# Fitting a minibinder to a LytTR family regulator

How can a helix grip a surface where greasy side chains lie beside polar loops and exposed backbone? Covering the former is favorable, but burying the latter carries a cost unless the binder supplies hydrogen bonds. This site, on a LytTR family transcriptional regulator DNA-binding domain-containing protein from Cohnella, posed that problem for a 94-residue minibinder. All structures and binding effects here came from computation rather than experiment.

Target sequence: MNQPVTRDRNNNSEVIMMDMEDVLYIQTEDGAVVFHTPEGSFYPLIPSLSMYAKHTEALGFEKLDRTNLVNMKKVKEFDLKHGLVYFEEQISSNSRSQSAIVAFMNIGKLKEMIMTWIERNTK

Starting binder: NELSEDEKEEILESIKSFLRSLRKLKKRLTDEESIESADKLIAFMEWLKVNHKEIKDPKEFRKAKKFAKQIAKSAPDKEEREELLKLVDKLEPN

Predicted starting complex, target first:
């Protein structure tokens, strides 16, 4: 499903009808809703995380923290100790790639689901 | 300053009327990039039609009109761009 977004937080730039399958995660940041993609951040017309939860429910997005929605089809690695999922397999000597928070209180409930997705996505 | 259910229905009817006019205008366009802009505008307005109840106040609808104008402005042919912009300007409420 496509969503109208712009590159600019104030929506003053080109409108893109973004395919939600290309989104890595959605995050609430300082009162804005942000779509994080491999090409960077995009800003939707309607800043409602609950609306995007409904729209992406069938696409494999899951709420891993109160403030996010994570595209589980894109998750490649889980750092259980720090409560982070990654969208690329980490190389031990390399810098950080994009990550999304897994709420610490929910790690036990979410661990099996996350690991099942990672097994699926990496094979 | 929240929109009433009646006002949301008026917005829906305005979007439907706009889509009928836009599809009719698209049939007269000849520049391929103008046709692409019209198609993008159709896709956006179809999205807006489906999501019209998520528009909570007039400020959000004005932002949606701004999105529509930004799409129409992307058409490179001056005459066809002006026809698209004229249509967006008729979208109510203001």
């Amino acid at each position: 499903m496509n969503q109208p977004v712009t590159r600019d937080r104030n929506n003053n730039s080109e409108v893109i009808m973004m395919d939600m399958e290309d989104v890595l995660y959605i995050q609430t940041e300082d009162g804005a809703v942000v779509f994080h993609t491999p090409e960077g951040s995009f800003y939707p017309l309607i800043p409602s995380l609950s609306m995007y939860a409904k729209h992406t429910e069938a696409l494999g997005f899951e709420k891993l923290d109160r403030t996010n929605l994570v595209n589980m089809k894109k998750v490649k690695e889980f750092d259980l100790k720090h409560g982070l999922v990654y969208f690329e397999e980490q190389i031990s000597s390399n810098s950080r790639s994009q990550s999304a928070i897994v709420a610490f209180m929910n790690i036990g409930k979410l661990k099996e689901m996350i690991m099942t997705w990672i097994e699926r996505n990496t094979k | 300053n929240e929109l009433s259910e009646d006002e949301k229905e008026e917005i829906l009817e305005s979007i439907k009327s706009f889509l009928r006019s836009l599809r009719k205008l698209k049939k007269r366009l000849t520049d391929e990039e103008s046709i692409e802009s019209a198609d993008k505008l159709i896709a956006f307005m179809e999205w807006l039609k489906v999501n019209h109840k998520e528009i909570k106040d007039p400020k959000e609808f004005r932002k949606a009109k701004k999105f529509a104008k930004q799409i129409a402005k992307s058409a490179p042919d001056k005459e066809e761009r002006e026809e698209l912009l004229k249509l967006v300007d008729k979208l109510e409420p203001n």

The binder met the target with helices 2 and 3. Each candidate added mutations to the running best, initially this starting design.

## Candidate 1: F44Y and F67Y

With F44Y and F67Y in place, predicted binding was far worse, and no reliable pose emerged. Binder Phe44 had rested on the target's Pro4, Met17 and Leu45, and Phe67 on its Pro4, Thr6, Asn11, Val15 and Leu45. Burying hydroxyls in this largely nonpolar patch may have been costly, though neither mutation was tested alone.

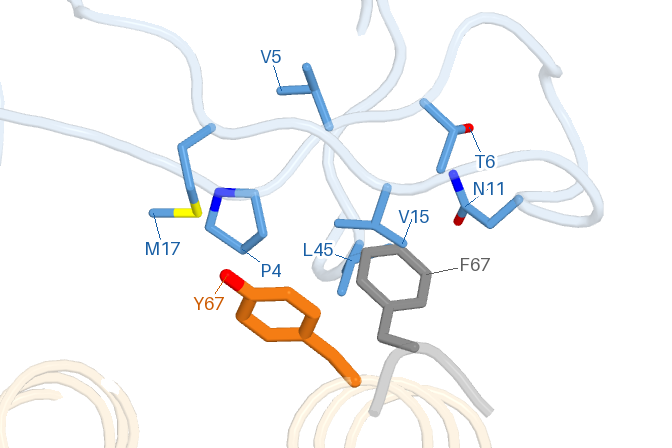
F67Y near target Pro4, Val15 and Leu45, with the old side chain gray, the new one orange and target residues blue. Only one of the repeated predictions is pictured each time, with dashes for its possible hydrogen bonds; a bond that most other predictions lack is treated as absent in the text.

## Candidate 2: F44I and Q70H

Making F44I and Q70H sent predicted binding sharply down and left the pose uncertain. Isoleucine kept position 44 nonpolar but lacked the ring's reach, while histidine may have been unable to reproduce Gln70's hydrogen bond to the target's Ser13 backbone.

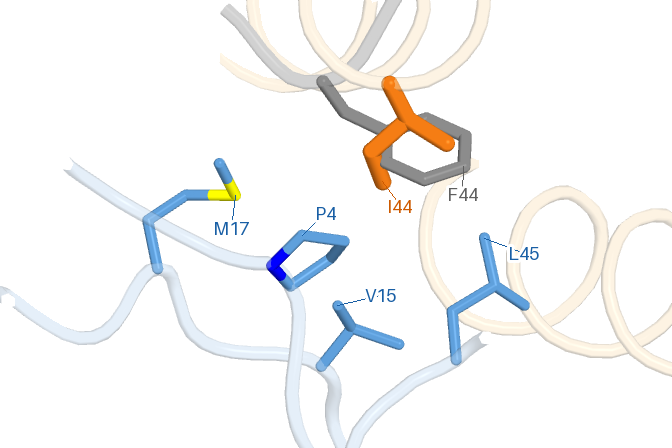
F44I beside target Pro4, Met17 and Leu45.

## Candidate 3: K63H and F67W

The K63H/F67W variant was expected to bind less tightly than the running best. Trp67 reached further, adding target Val5 and Pro44 and a hydrogen bond to Asn11. However, His63 lost the lysine's bonds to target Asn11 and the Leu45 backbone, and binder Lys66 let go of Asn12. Extra packing apparently could not repay those polar losses.

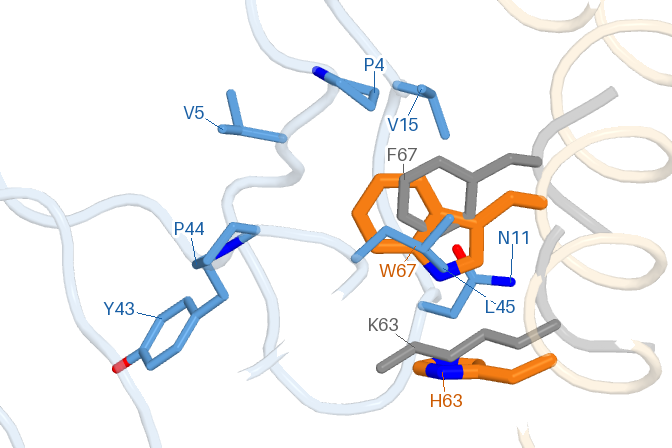
F67W and K63H near target Asn11, Pro44 and Leu45.

## Candidate 4: N51F and K63R

N51F with K63R was predicted to improve binding, and this became the running best. On helix 2, Phe51 traded a hydrogen bond to target His55 for packing against Met51 and His55, while binder Glu54 picked up a bond to that histidine. On helix 3, Arg63 kept the bonds to target Asn11 and the Leu45 backbone and added the Pro44 backbone, as suits a group with several hydrogen-bond donors. Either mutation could have driven the gain.

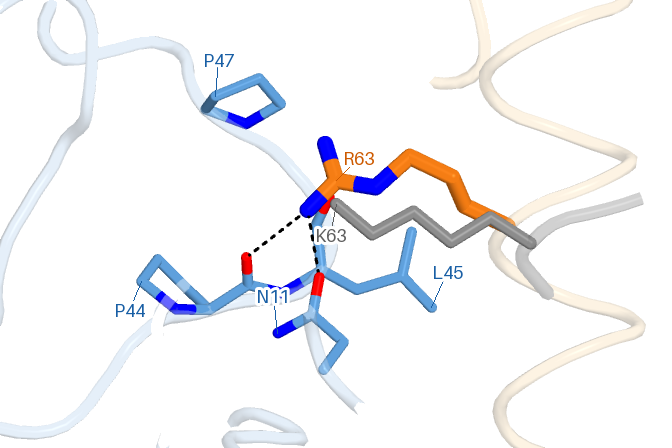
K63R beside target Asn11, Pro44 and Leu45.

## Candidate 5: W47A and I71W

With W47A and I71W, the modelled complex fared far worse and had no dependable arrangement. Binder Trp47 had covered target Pro4, Met17 and Ile46 and hydrogen-bonded to Gln3 and the Asn2 backbone. Alanine could do little of that, and a tryptophan replacing Ile71 may have crowded target Val15.

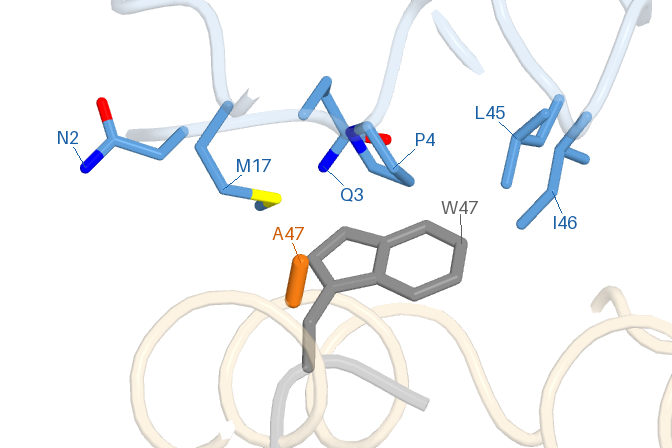
W47A opposite target Gln3, Pro4, Met17 and Ile46.

## Candidate 6: K66L and F67K

When K66L and F67K were made, computed binding dropped steeply. Leu66 could not replace the lysine's hydrogen bonds to target Asn10 and Asn12. Lys67 found the target backbone at Asn11 and Ser13 but abandoned Pro4, Val5 and Thr6, plausibly a poor trade that put charge beside nonpolar surface.

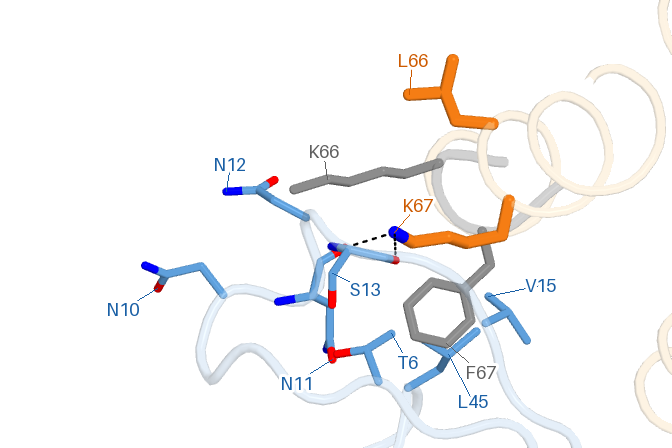
F67K and K66L near target Asn10 to Ser13, Val15 and Leu45.

## Candidate 7: F51L and K66Q

The F51L/K66Q variant was predicted to bind far less tightly, with no trustworthy pose. Leucine removed the flat ring lying against target Met51 and His55, and glutamine removed the charged amine serving the target's asparagine-rich loop. Their separate effects were unresolved.

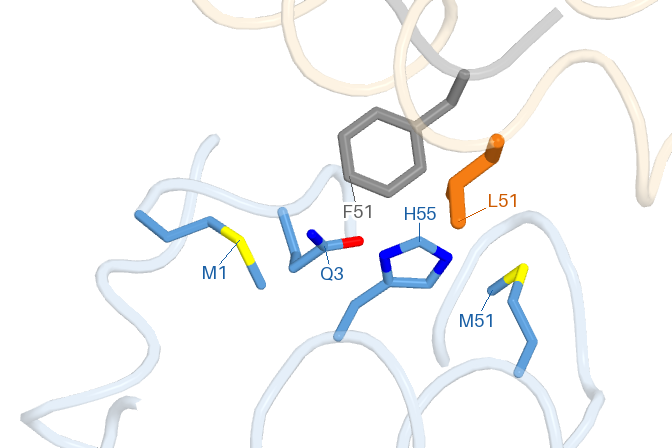
F51L beside target Met51 and His55.

## Candidate 8: E60L and K73R

E60L with K73R was expected to strengthen binding, and both were carried forward. Glu60, on helix 3, had only grazed target Leu45 and Pro47, whereas Leu60 settled against the proline, a suitable partner for a hydrocarbon side chain. Binder Lys66 also regained a bond to the target's Asn11 backbone. Position 73 made no lasting contact as either residue, so its role was unclear.

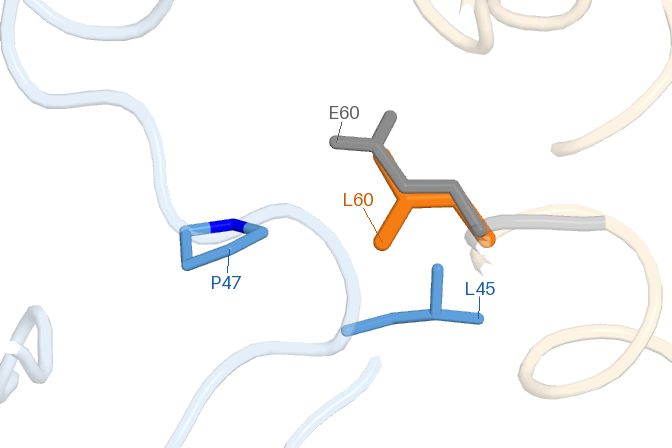
E60L near target Leu45 and Pro47.

## Candidate 9: F51N and E54A

With F51N and E54A in place, predicted engagement was far poorer and the binder could not be placed reliably. Glu54 had touched target Met51, formed a salt bridge with Lys54 and hydrogen-bonded to His55. The starting design had accommodated Asn51 alongside Glu54, so losing both ring and carboxylate may have left too little holding this target helix.

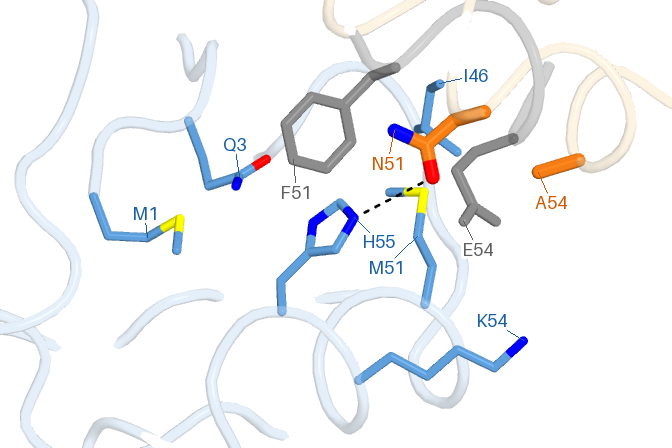
F51N and E54A facing target Met51, Lys54 and His55.

## Candidate 10: F51D

Making F51D alone drove computed binding far down, again without a credible pose. Aspartate offered little surface to target Met51 and placed a second negative charge near binder Glu54, both plausible penalties.

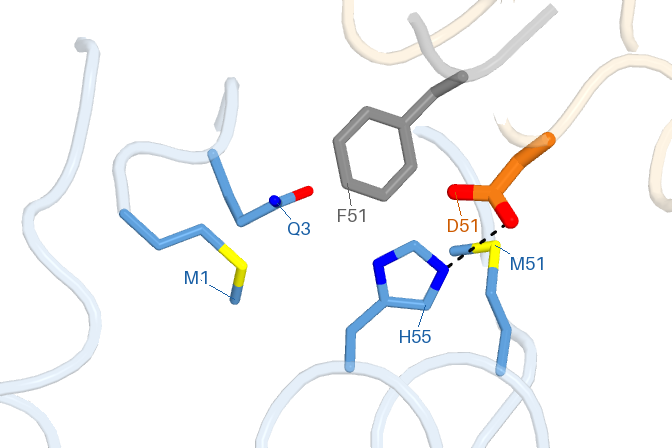
F51D near target Met51 and His55.

## Candidate 11: K40H and F51I

The K40H/F51I variant was expected to bind much more weakly. His40 touched target Met17 but gave up the lysine's salt bridge to Glu14 and hydrogen bond to the Val15 backbone. Ile51 still met target Met51 and His55, yet binder Trp47 lost its bonds to Asn2 and Gln3, suggesting that helix 2 had shifted.

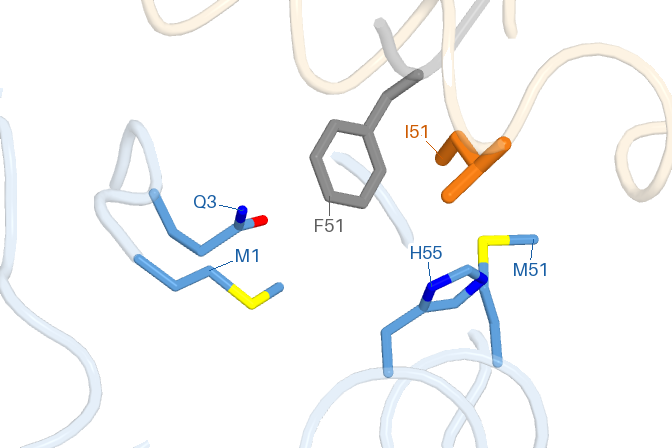
F51I against target Met51 and His55.

## Candidate 12: I55M

I55M made little difference to predicted binding and was not kept. From a binder loop, the longer methionine packed on target Ile46, which isoleucine had only brushed. Binder Leu60 meanwhile left target Pro47, perhaps cancelling any benefit.

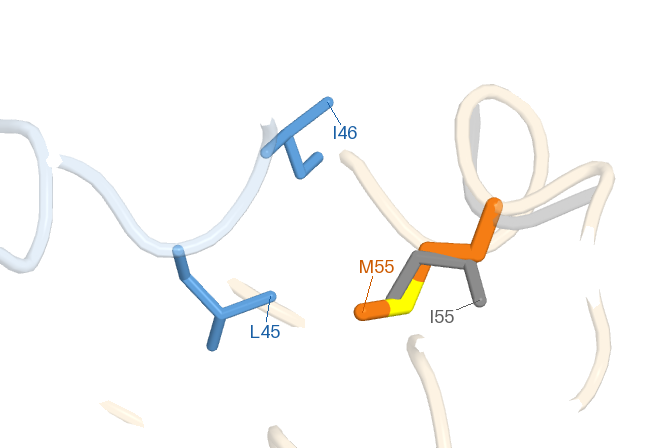
I55M near target Leu45 and Ile46.

## Candidate 13: L60Q

With L60Q, the target was engaged less well in the prediction. Glutamine exchanged packing on target Pro47 for a hydrogen bond to the Leu45 backbone. Together with the earlier glutamate, this suggested that position 60 preferred a nonpolar side chain.

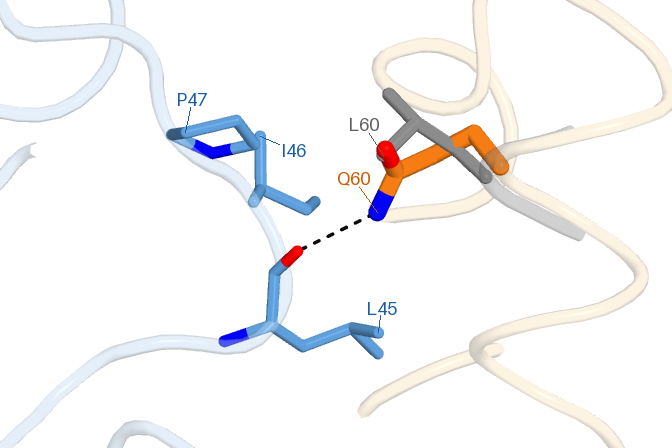
L60Q beside target Leu45 and Pro47.

## Candidate 14: F51I

When F51I was made on its own, predicted binding fell a long way. Ile51 retained target His55 but lost Met51, and binder Trp47 slipped from Asn2 and Met17. So this mutation needed no help from K40H to do damage, and hydrophobicity alone seemed unable to replace the ring's shape.

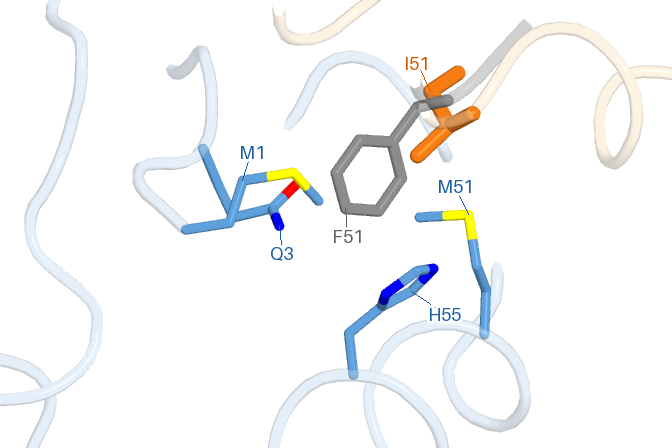
F51I alongside target Met51 and His55.

## Candidate 15: Q70I

The Q70I variant was predicted to bind more tightly and became the running best. Gln70 had hydrogen-bonded to the target backbone at Asn11 and Ser13; isoleucine instead packed on Asn12, Glu14 and Val15. It likely extended the nonpolar cover that binder Phe67 and Ile71 gave Val15. The gain came even though binder Leu60 lost its contact with target Pro47.

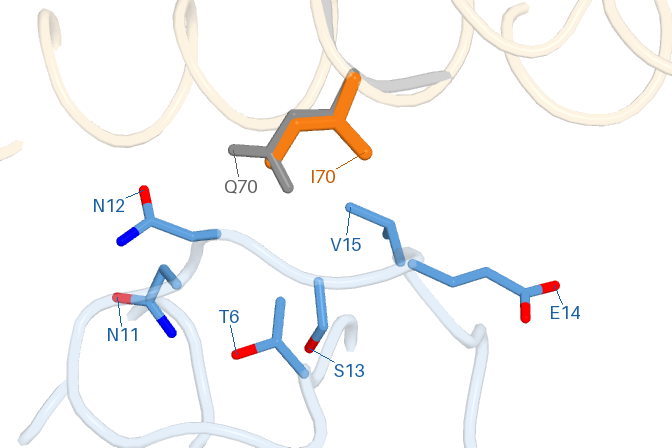
Q70I beside target Asn12, Glu14 and Val15.

## Candidate 16: R63T and K66E

R63T with K66E was predicted to impair binding. The short threonine scarcely reached target Asn11 and Leu45, and Glu66 lost the lysine's hold on Asn10 through Asn12. A carboxylate cannot ordinarily donate hydrogen bonds to backbone carbonyls, which may explain its retreat.

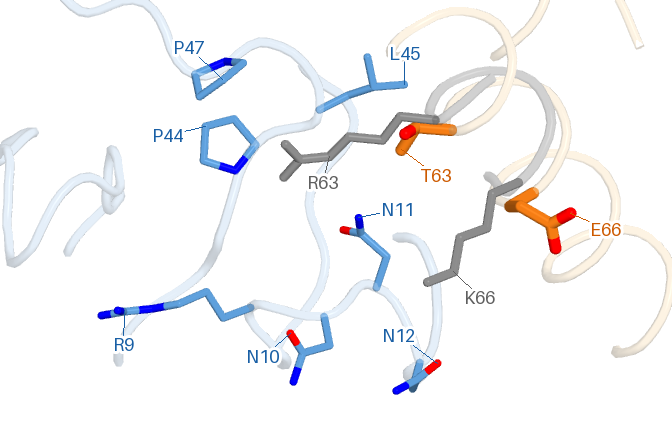
R63T and K66E near target Asn10 to Asn12, Pro44 and Leu45.

## Candidate 17: R63K and F67M

With R63K and F67M, modelled engagement roughly matched the running best, which was retained. Lys63 kept its bond to target Asn11 but not those to the Pro44 and Leu45 backbone. Met67 still covered Asn11, Val15 and Leu45 but left Pro4 through Thr6. Although binder Leu60 returned to target Pro47, the contacts did not fully explain why these losses cost so little.

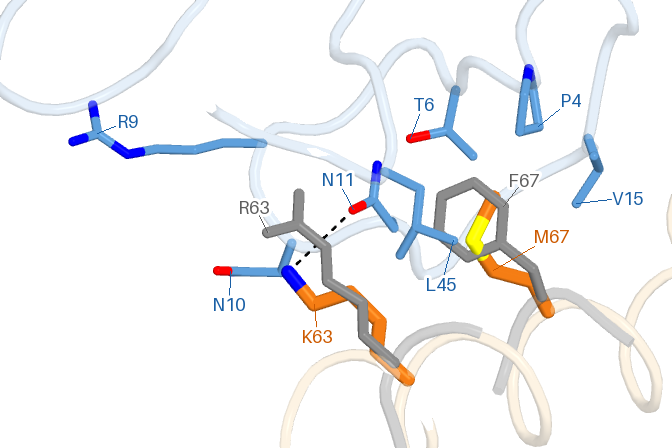
F67M and R63K near target Asn11, Val15 and Leu45.

## What this target wants from a binder

The overall best was candidate 15, carrying N51F, E60L, K63R, Q70I and K73R. Its predicted binding was far better than the start's, with a confidently modelled interface.

Final binder: NELSEDEKEEILESIKSFLRSLRKLKKRLTDEESIESADKLIAFMEWLKVFHKEIKDPKLFRRAKKFAKIIARSAPDKEEREELLKLVDKLEPN

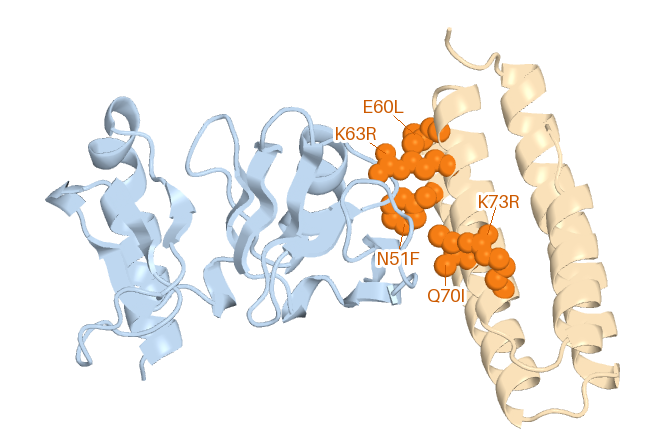
The final complex, with the target pale blue, the binder pale orange and side chains that differ from the start as orange spheres.

The predictions favored a nonpolar core. Binder Phe44, Trp47 and Phe67 covered the target patch around Pro4, Met17 and Leu45, while Ile70 and Ile71 covered Val15. Binder position 51 did best with phenylalanine against target Met51 and His55, and position 60 with leucine, although its contact with target Pro47 came and went.

Around that core, the favored designs kept long, charged side chains. Binder Lys40 paired with target Glu14, Glu54 with Lys54 and His55, and Arg63 and Lys66 donated hydrogen bonds to the target's loops and backbone. Lysine at 63 with methionine at 67 was also tolerated.

The changes that the predictions most clearly disfavored were isoleucine or aspartate at binder position 51 and glutamine at 60. Paired mutations also argued, less decisively, against adding hydroxyls or charge to the core, shrinking positions 44 and 47, or removing the basic side chains at 63 and 66.